# Redesigning a minibinder against DNA-binding protein HU

The target is DNA-binding protein HU from the Parcubacteria group.

Target sequence: MLLRFPGWGFKIPLVINKRSSIIKKSLYIKMNKQSLVEVVYGKLGGTKTQAEEIVDMMIGSIVSELRNGGEVSIAGLGIFSVKQRAARMARNPKTGEQVSVAATKVPKFRAAKALKDAVKG

Starting binder: GGPSERRVRRIRRIARADVRAAERAARAAERARRGGGRRERRRVRRAAATAIITAMFHTLLRVLSLPSPRSPEGMRVLLSAFRRPKAILDRVSQ

Predicted starting complex, target first:
Amino acid sequence: MLLRFPGWGFKIPLVINKRSSIIKKSLYIKMNKQSLVEVVYGKLGGTKTQAEEIVDMMIGSIVSELRNGGEVSIAGLGIFSVKQRAARMARNPKTGEQVSVAATKVPKFRAAKALKDAVKG
Amino acid sequence: GGPSERRVRRIRRIARADVRAAERAARAAERARRGGGRRERRRVRRAAATAIITAMFHTLLRVLSLPSPRSPEGMRVLLSAFRRPKAILDRVSQ
């Protein structure tokens, strides 16, 4: 009975609940890269540096492939791709002057059906 | 063998199953870089990158789903399985 204690659901709440508003702001922060590192470390053990390396390789591989003009499809999650955005005119928010903005590439994500279904409940 | 050795063997088996095909694709991309035309080299490189990234995600997700998966040796096995194809991917992506 590995989960007889509520350890997983009892991560840090008591310590955080007794601290300053800075700690309270941390409770409202969405999951980030360090959150993923903690999940890998908590599940696999070893060292945090090893867990961070795994997370960095996965994220970095996606970023690098998009930079090279490819797409990344992850079953159950979705497709990361790059979309071309046309050149346009915009105003400099500091000076108010109109400037030409060159065509750019922007990342795009398209959720897999499994992810959409999981979000619906 | 005890339970921790069985856990390491399972982690190794999962990683080998997913990563071997990605390594073959990465080595093929490296050979094509030397001898193929520009369009063919790009196509083979993208296939290798897809295979490697897919293998790393699939392997990690399966390993994380194992019951009681804490294993410092399993972590070392997993890292070793990822480092080699990642290095090849980085070389062919230049």

Every structure and outcome here is a computed prediction, untested by experiment.

## Round 1

The p.Leu78Thr variant is predicted to be a stronger binder than the starting design. In the binder's third helix, Leu78 rests against target Ile54, whereas threonine meets target Leu44. The smaller side chain may fit better, though contacts lost elsewhere leave the gain hard to explain. The replacement is kept.

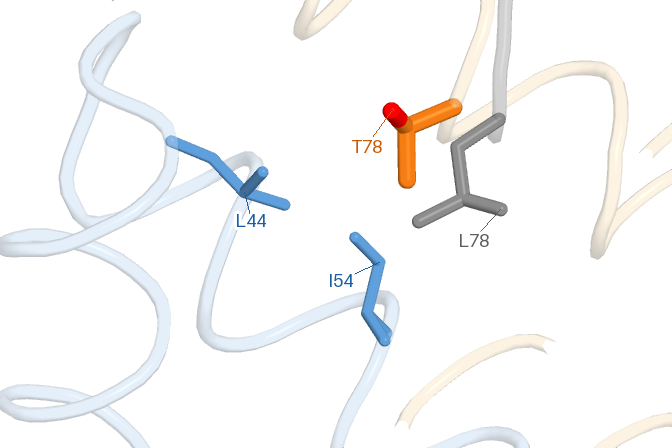
p.Leu78Thr (old side chain gray, new orange) beside target Leu44 and Ile54 (blue). Here and below, any dashes link polar atoms that lie close in one sampled model; the text goes by what most predictions agree on, which may be fewer bonds.

## Round 2

With p.Phe57Tyr + p.Arg83Met, modelled association deteriorates against the best design so far. In the second helix, Tyr57 keeps target Met58 and Ile74 but trades Ile62 for Leu77. Met83 cannot make arginine's salt bridge to target Glu53. That loss, or a hydroxyl in greasy surroundings, could be responsible. Both are discarded.

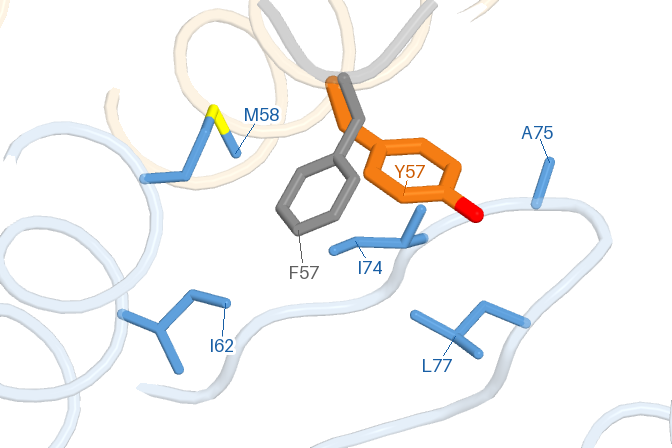
p.Phe57Tyr with target Met58, Ile62, Ile74 and Leu77.

## Round 3

Following p.Val63Leu + p.Arg70Pro, the binder is expected to hold about as tightly as the best design so far. Leu63 only grazes target Leu44, which valine lay against. In the binder's loop, Pro70 keeps Leu44 but loses the hydrogen bond to target Gly42's backbone, suggesting that bond is dispensable. Neither is kept.

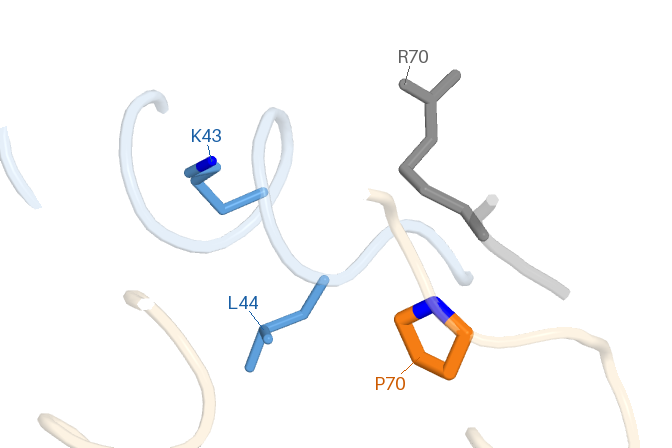
p.Arg70Pro, overlaid on the new pose, with target Lys43 and Leu44.

## Round 4

The p.Arg7Ala + p.Arg70Pro + p.Met75Phe variant is predicted to be a far weaker binder, and is dropped. No reliable complex emerges. Binder Arg7 normally hydrogen-bonds to target Lys43's backbone, while Met75 nestles among target Leu44, Gln50, Ala51 and Ile54. A rigid ring may not fit there, but its effect is not isolated.

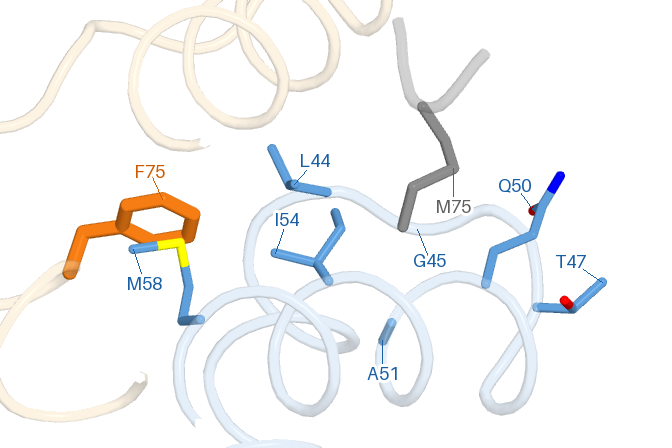
p.Met75Phe, overlaid on the earlier pose, with target Leu44, Gln50, Ala51 and Ile54.

## Round 5

With p.Met56Leu + p.Leu60Asn + p.Lys86Arg, modelled association deteriorates sharply, and the placement becomes uncertain. Beforehand, binder Met56 and Lys86 lean on target Met58 and Met57 respectively, and Leu60 brushes target Ile54 and Met58. Polar asparagine may be unwelcome on this hydrophobic surface. All are discarded.

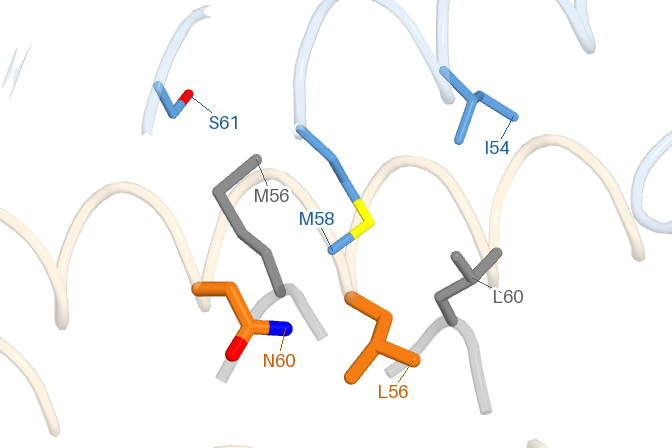
p.Met56Leu + p.Leu60Asn with target Ile54, Met58 and Ser61.

## Round 6

Following p.Ala49Leu, the binder is expected to bind far less tightly. Both side chains sit against target Glu65, so the contacts alone do not explain the drop. Plausibly, the binder's second helix runs too close to the target here to admit leucine. Alanine stays.

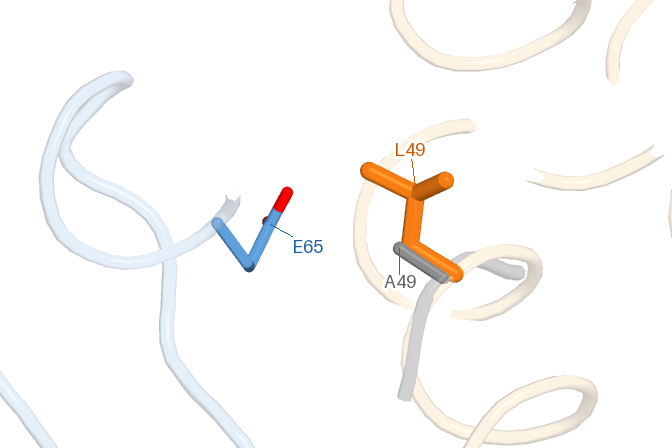
p.Ala49Leu beside target Glu65.

## Round 7

The p.Met56Leu + p.Met75Asn + p.Leu79Trp variant is predicted to be a much weaker binder, with no trustworthy placement. Asparagine removes binder Met75's long nonpolar chain, while tryptophan adds bulk where Leu79 lies against target Gln50, Glu53 and Ile54. Either could spoil the third helix's fit. None is kept.

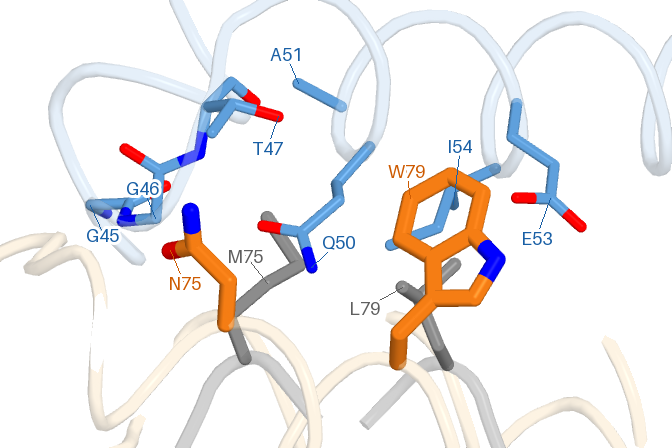
p.Leu79Trp + p.Met75Asn, overlaid on the earlier pose, with target Gln50, Ala51, Glu53 and Ile54.

## Round 8

With p.Arg46Tyr + p.Leu60Tyr + p.Arg70Met, modelled association worsens greatly, leaving no dependable structure. The arginines being replaced hydrogen-bond to the target backbone, Arg46 at Gly69 and Arg70 at Gly42. Tyr60 also brings a large polar ring toward target Ile54 and Met58. The effects cannot be separated, and all are dropped.

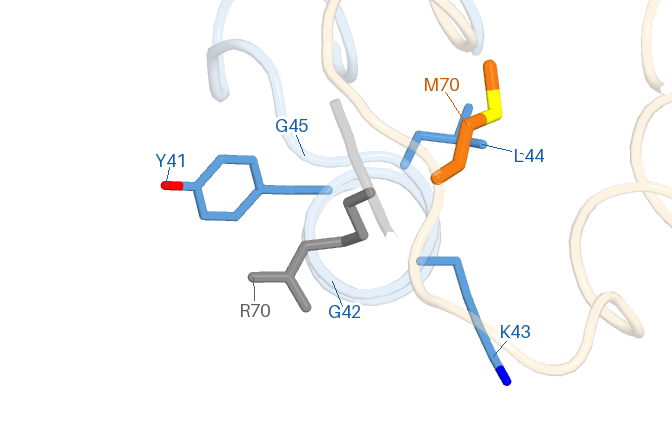
p.Arg70Met, overlaid on the earlier pose, with target Gly42, Lys43 and Leu44.

## Round 9

Following p.Arg45Asn + p.Thr54Ser + p.Met56Leu, the binder is expected to bind about as tightly as before. Asn45 loses the salt bridge to target Glu65, but binder Arg46 takes it over, perhaps compensating. Ser54 gives up a hydrogen bond to target Ser73's backbone. Leu56 still meets target Met58, so it is an unlikely sole cause of the earlier collapses. The set is not adopted.

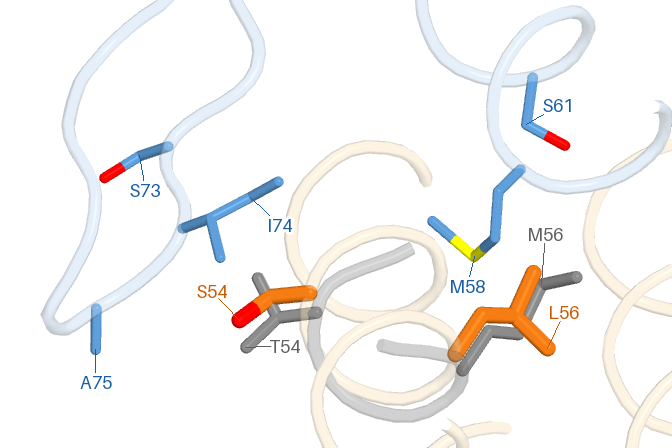
p.Thr54Ser + p.Met56Leu with target Met58, Ser73, Ile74 and Ala75.

## Round 10

The p.Leu79Phe + p.Lys86Leu variant is predicted to be a far weaker binder, and is set aside. Phe79 keeps target Ile54 but leaves Gln50 and Glu53 for Leu44, while Leu86 adds target Ser61 to Met57. The binder shifts and loses hydrogen bonds elsewhere, possibly to accommodate the ring.

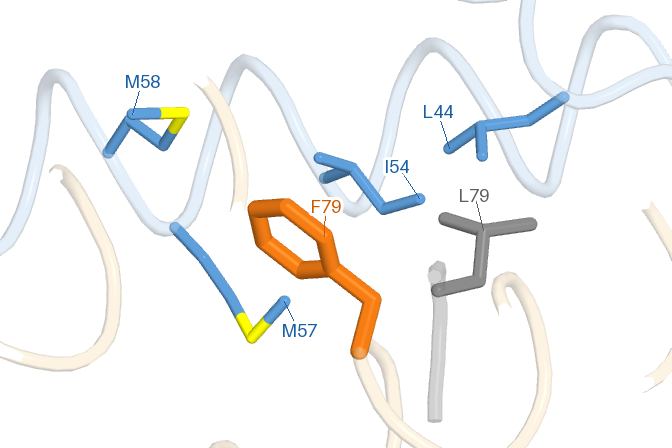
p.Leu79Phe, overlaid on the new pose, with target Leu44 and Ile54.

## Round 11

With p.Thr50Ser + p.Phe82Met, modelled association improves, and both are carried forward. Ser50 loses threonine's hydrogen bond to target Glu71's backbone. Met82 keeps target Met57 and Met58 but releases Ile54, against which binder Leu60 now settles. Flexible methionine may let the helices seat better, though neither replacement can be credited alone.

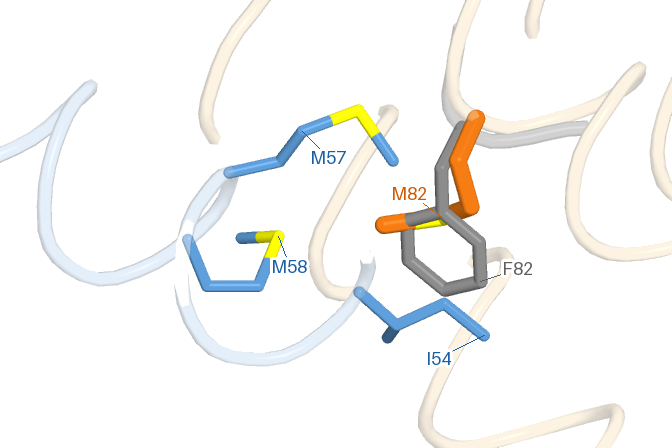
p.Phe82Met with target Ile54, Met57 and Met58.

## Round 12

Following p.Ser93Asn, the binder is expected to bind about as tightly as the new best design so far. Near the binder's C-terminus, both small polar residues merely skim target Glu65 and Asn68, so little is probably at stake. Serine stays.

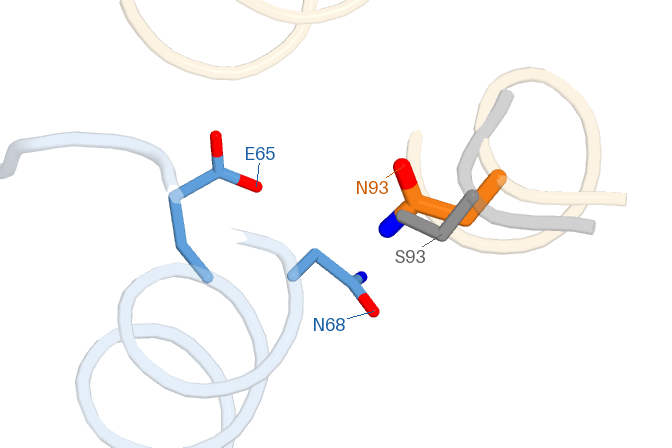
p.Ser93Asn near target Glu65 and Asn68.

## Round 13

The p.Val8Arg + p.Arg10Glu variant is predicted to be much the same in binding. Neither first-helix position touches the target consistently, before or after, which probably explains why even a charge reversal passes unnoticed. The pair is not kept.

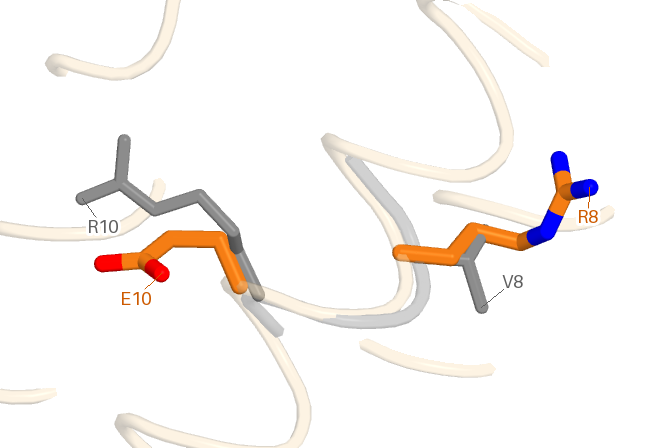
p.Val8Arg + p.Arg10Glu, with no target residue close enough to draw.

## Round 14

With p.Arg45Tyr + p.Phe57Trp + p.Leu79Arg, modelled association deteriorates badly, and no credible complex forms. Tyr45 cannot salt-bridge to target Glu65. Trp57 may crowd phenylalanine's site among target Met58, Ile62 and Ile74, and Arg79 brings charge toward target Ile54. Any could contribute, and all are discarded.

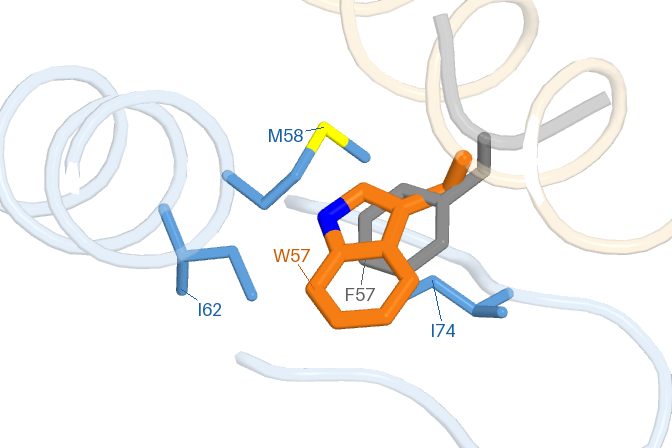
p.Phe57Trp with target Met58, Ile62 and Ile74.

## Round 15

Following p.Arg70Tyr + p.Thr78Glu, the binder is expected to bind far less tightly. It shifts, and both positions lose steady contact with the target, including their shared partner Leu44. Since proline was tolerated at 70, the lost hydrogen bond seems a less likely cause than tyrosine's shape or glutamate's charge. Neither is kept.

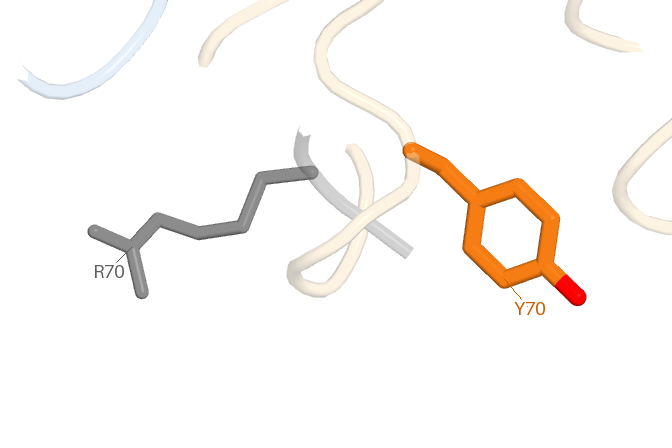
p.Arg70Tyr, overlaid on the new pose, with no target residue close enough to draw.

## Round 16

The p.Ser4Asn + p.Arg7Ala + p.Asp18His variant is predicted to be about equal to the best design so far, which stays. Binder positions 4 and 18 make no lasting target contact either way. Ala7 loses the hydrogen bond to target Lys43 at no apparent cost, which turns suspicion for round 4 toward Phe75.

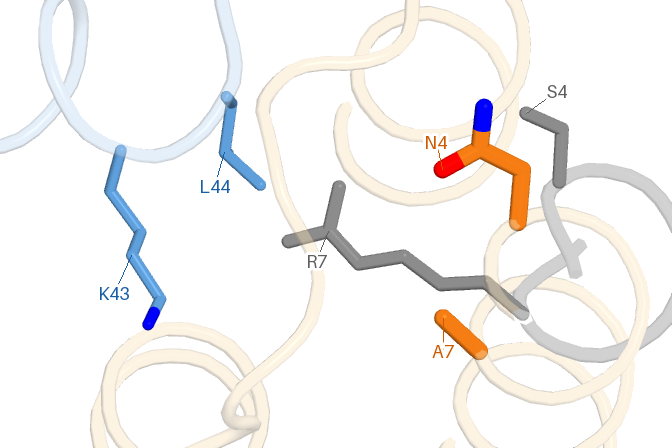
p.Arg7Ala + p.Ser4Asn with target Lys43 and Leu44.

## Round 17

With p.Arg7Lys + p.Leu79Val + p.Ser93Pro, modelled association weakens severely, and the binder moves. Lys7 preserves the bond to target Lys43. Shorter Val79 no longer reaches target Glu53, and binder Met75 slips off target Ile54. Pro93 loses serine's faint contacts and may disturb the helix end. Valine is a plausible but unproven cause, and all are dropped.

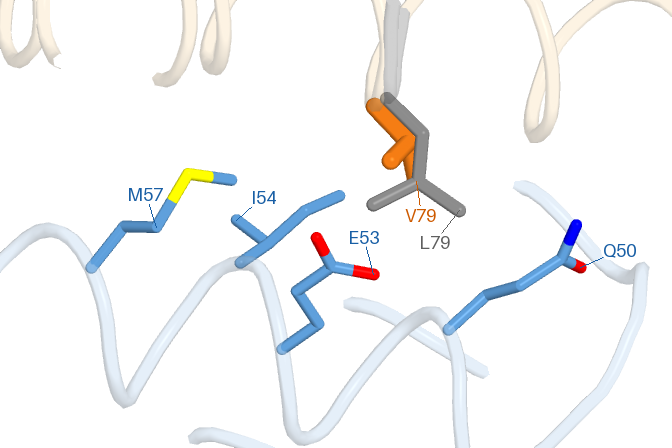
p.Leu79Val with target Gln50, Glu53 and Ile54.

## Round 18

Following p.Val8Arg + p.Thr54Ser + p.Ser71Asp, the binder is expected to bind more tightly, and all are retained. Arg8 stays clear of the target, and Asp71, like serine, only brushes target Leu44. Ser54 rests on target Ile74, where threonine merely grazed Ser73, and binder Ser50 gains a hydrogen bond to Ser73's backbone. A closer fit along this target strand may help, although Ser54 brought no gain in round 9's combination.

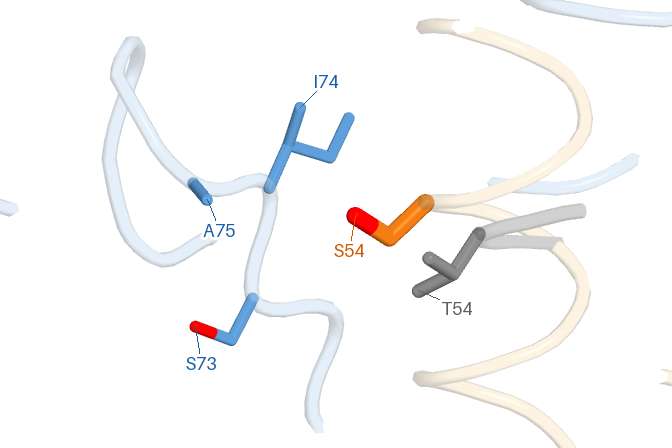
p.Thr54Ser with target Ser73, Ile74 and Ala75.

## Round 19

The p.Arg45Phe + p.His58Tyr + p.Thr78Leu variant is predicted to be a weaker binder, and is discarded. Phe45 loses the salt bridge to target Glu65. Tyr58 keeps histidine's contacts with target Ile74 and Ala75 and adds Ile12. Leu78 returns from target Leu44 to Ile54, undoing round 1. That reversal and the unreplaced salt bridge may outweigh the added contacts.

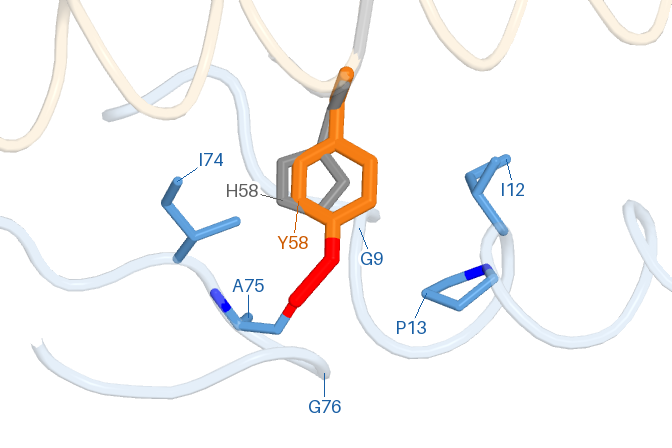
p.His58Tyr, overlaid on the new pose, with target Ile12, Ile74 and Ala75.

## What the predictions favor

The best design overall comes from round 18 and carries p.Val8Arg + p.Thr50Ser + p.Thr54Ser + p.Ser71Asp + p.Thr78Leu's reverse, p.Leu78Thr, + p.Phe82Met. It is predicted to bind far better than the starting design, with a confidently modelled interface.

Final binder: GGPSERRRRRIRRIARADVRAAERAARAAERARRGGGRRERRRVRRAAASAIISAMFHTLLRVLSLPSPRDPEGMRVTLSAMRRPKAILDRVSQ

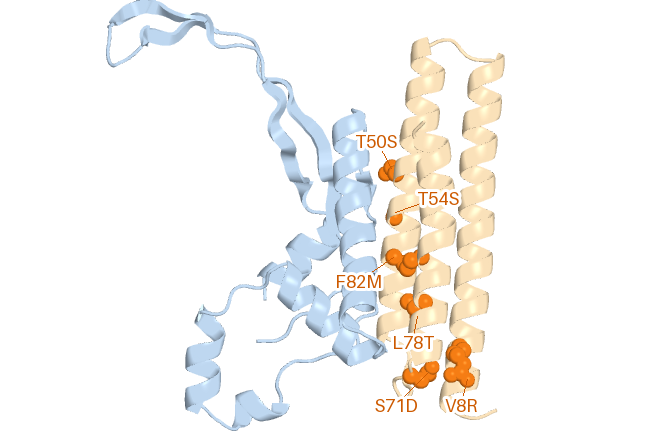
The final complex, with the target pale blue, the binder pale orange and side chains changed from the start as orange spheres.

The predictions favor a closely fitted hydrophobic core on the binder's second and third helices. Binder Ile53 and Phe57 cover target Val72, Ile74 and Met58, while Leu64, Met75 and Leu79 cover target Leu44 and Ile54. Flexible methionine suits position 82, against target Met57 and Met58.

Small side chains are favored at binder positions 49, 50, 54 and 78, with the clearest evidence for Ala49 and Thr78. Around the core, binder Arg45 and Arg83 pair with target Glu65 and Glu53, and Arg46, Ser50 and His58 hydrogen-bond to the target backbone. The first-helix positions tested appear forgiving.

The models argue against leucine at binder position 49 or 78, and against leaving the target's glutamates unpaired. Every variant altering binder Phe57, Leu60, Met75, Leu79 or Lys86 also fares worse, although always alongside other replacements, so these are best preserved.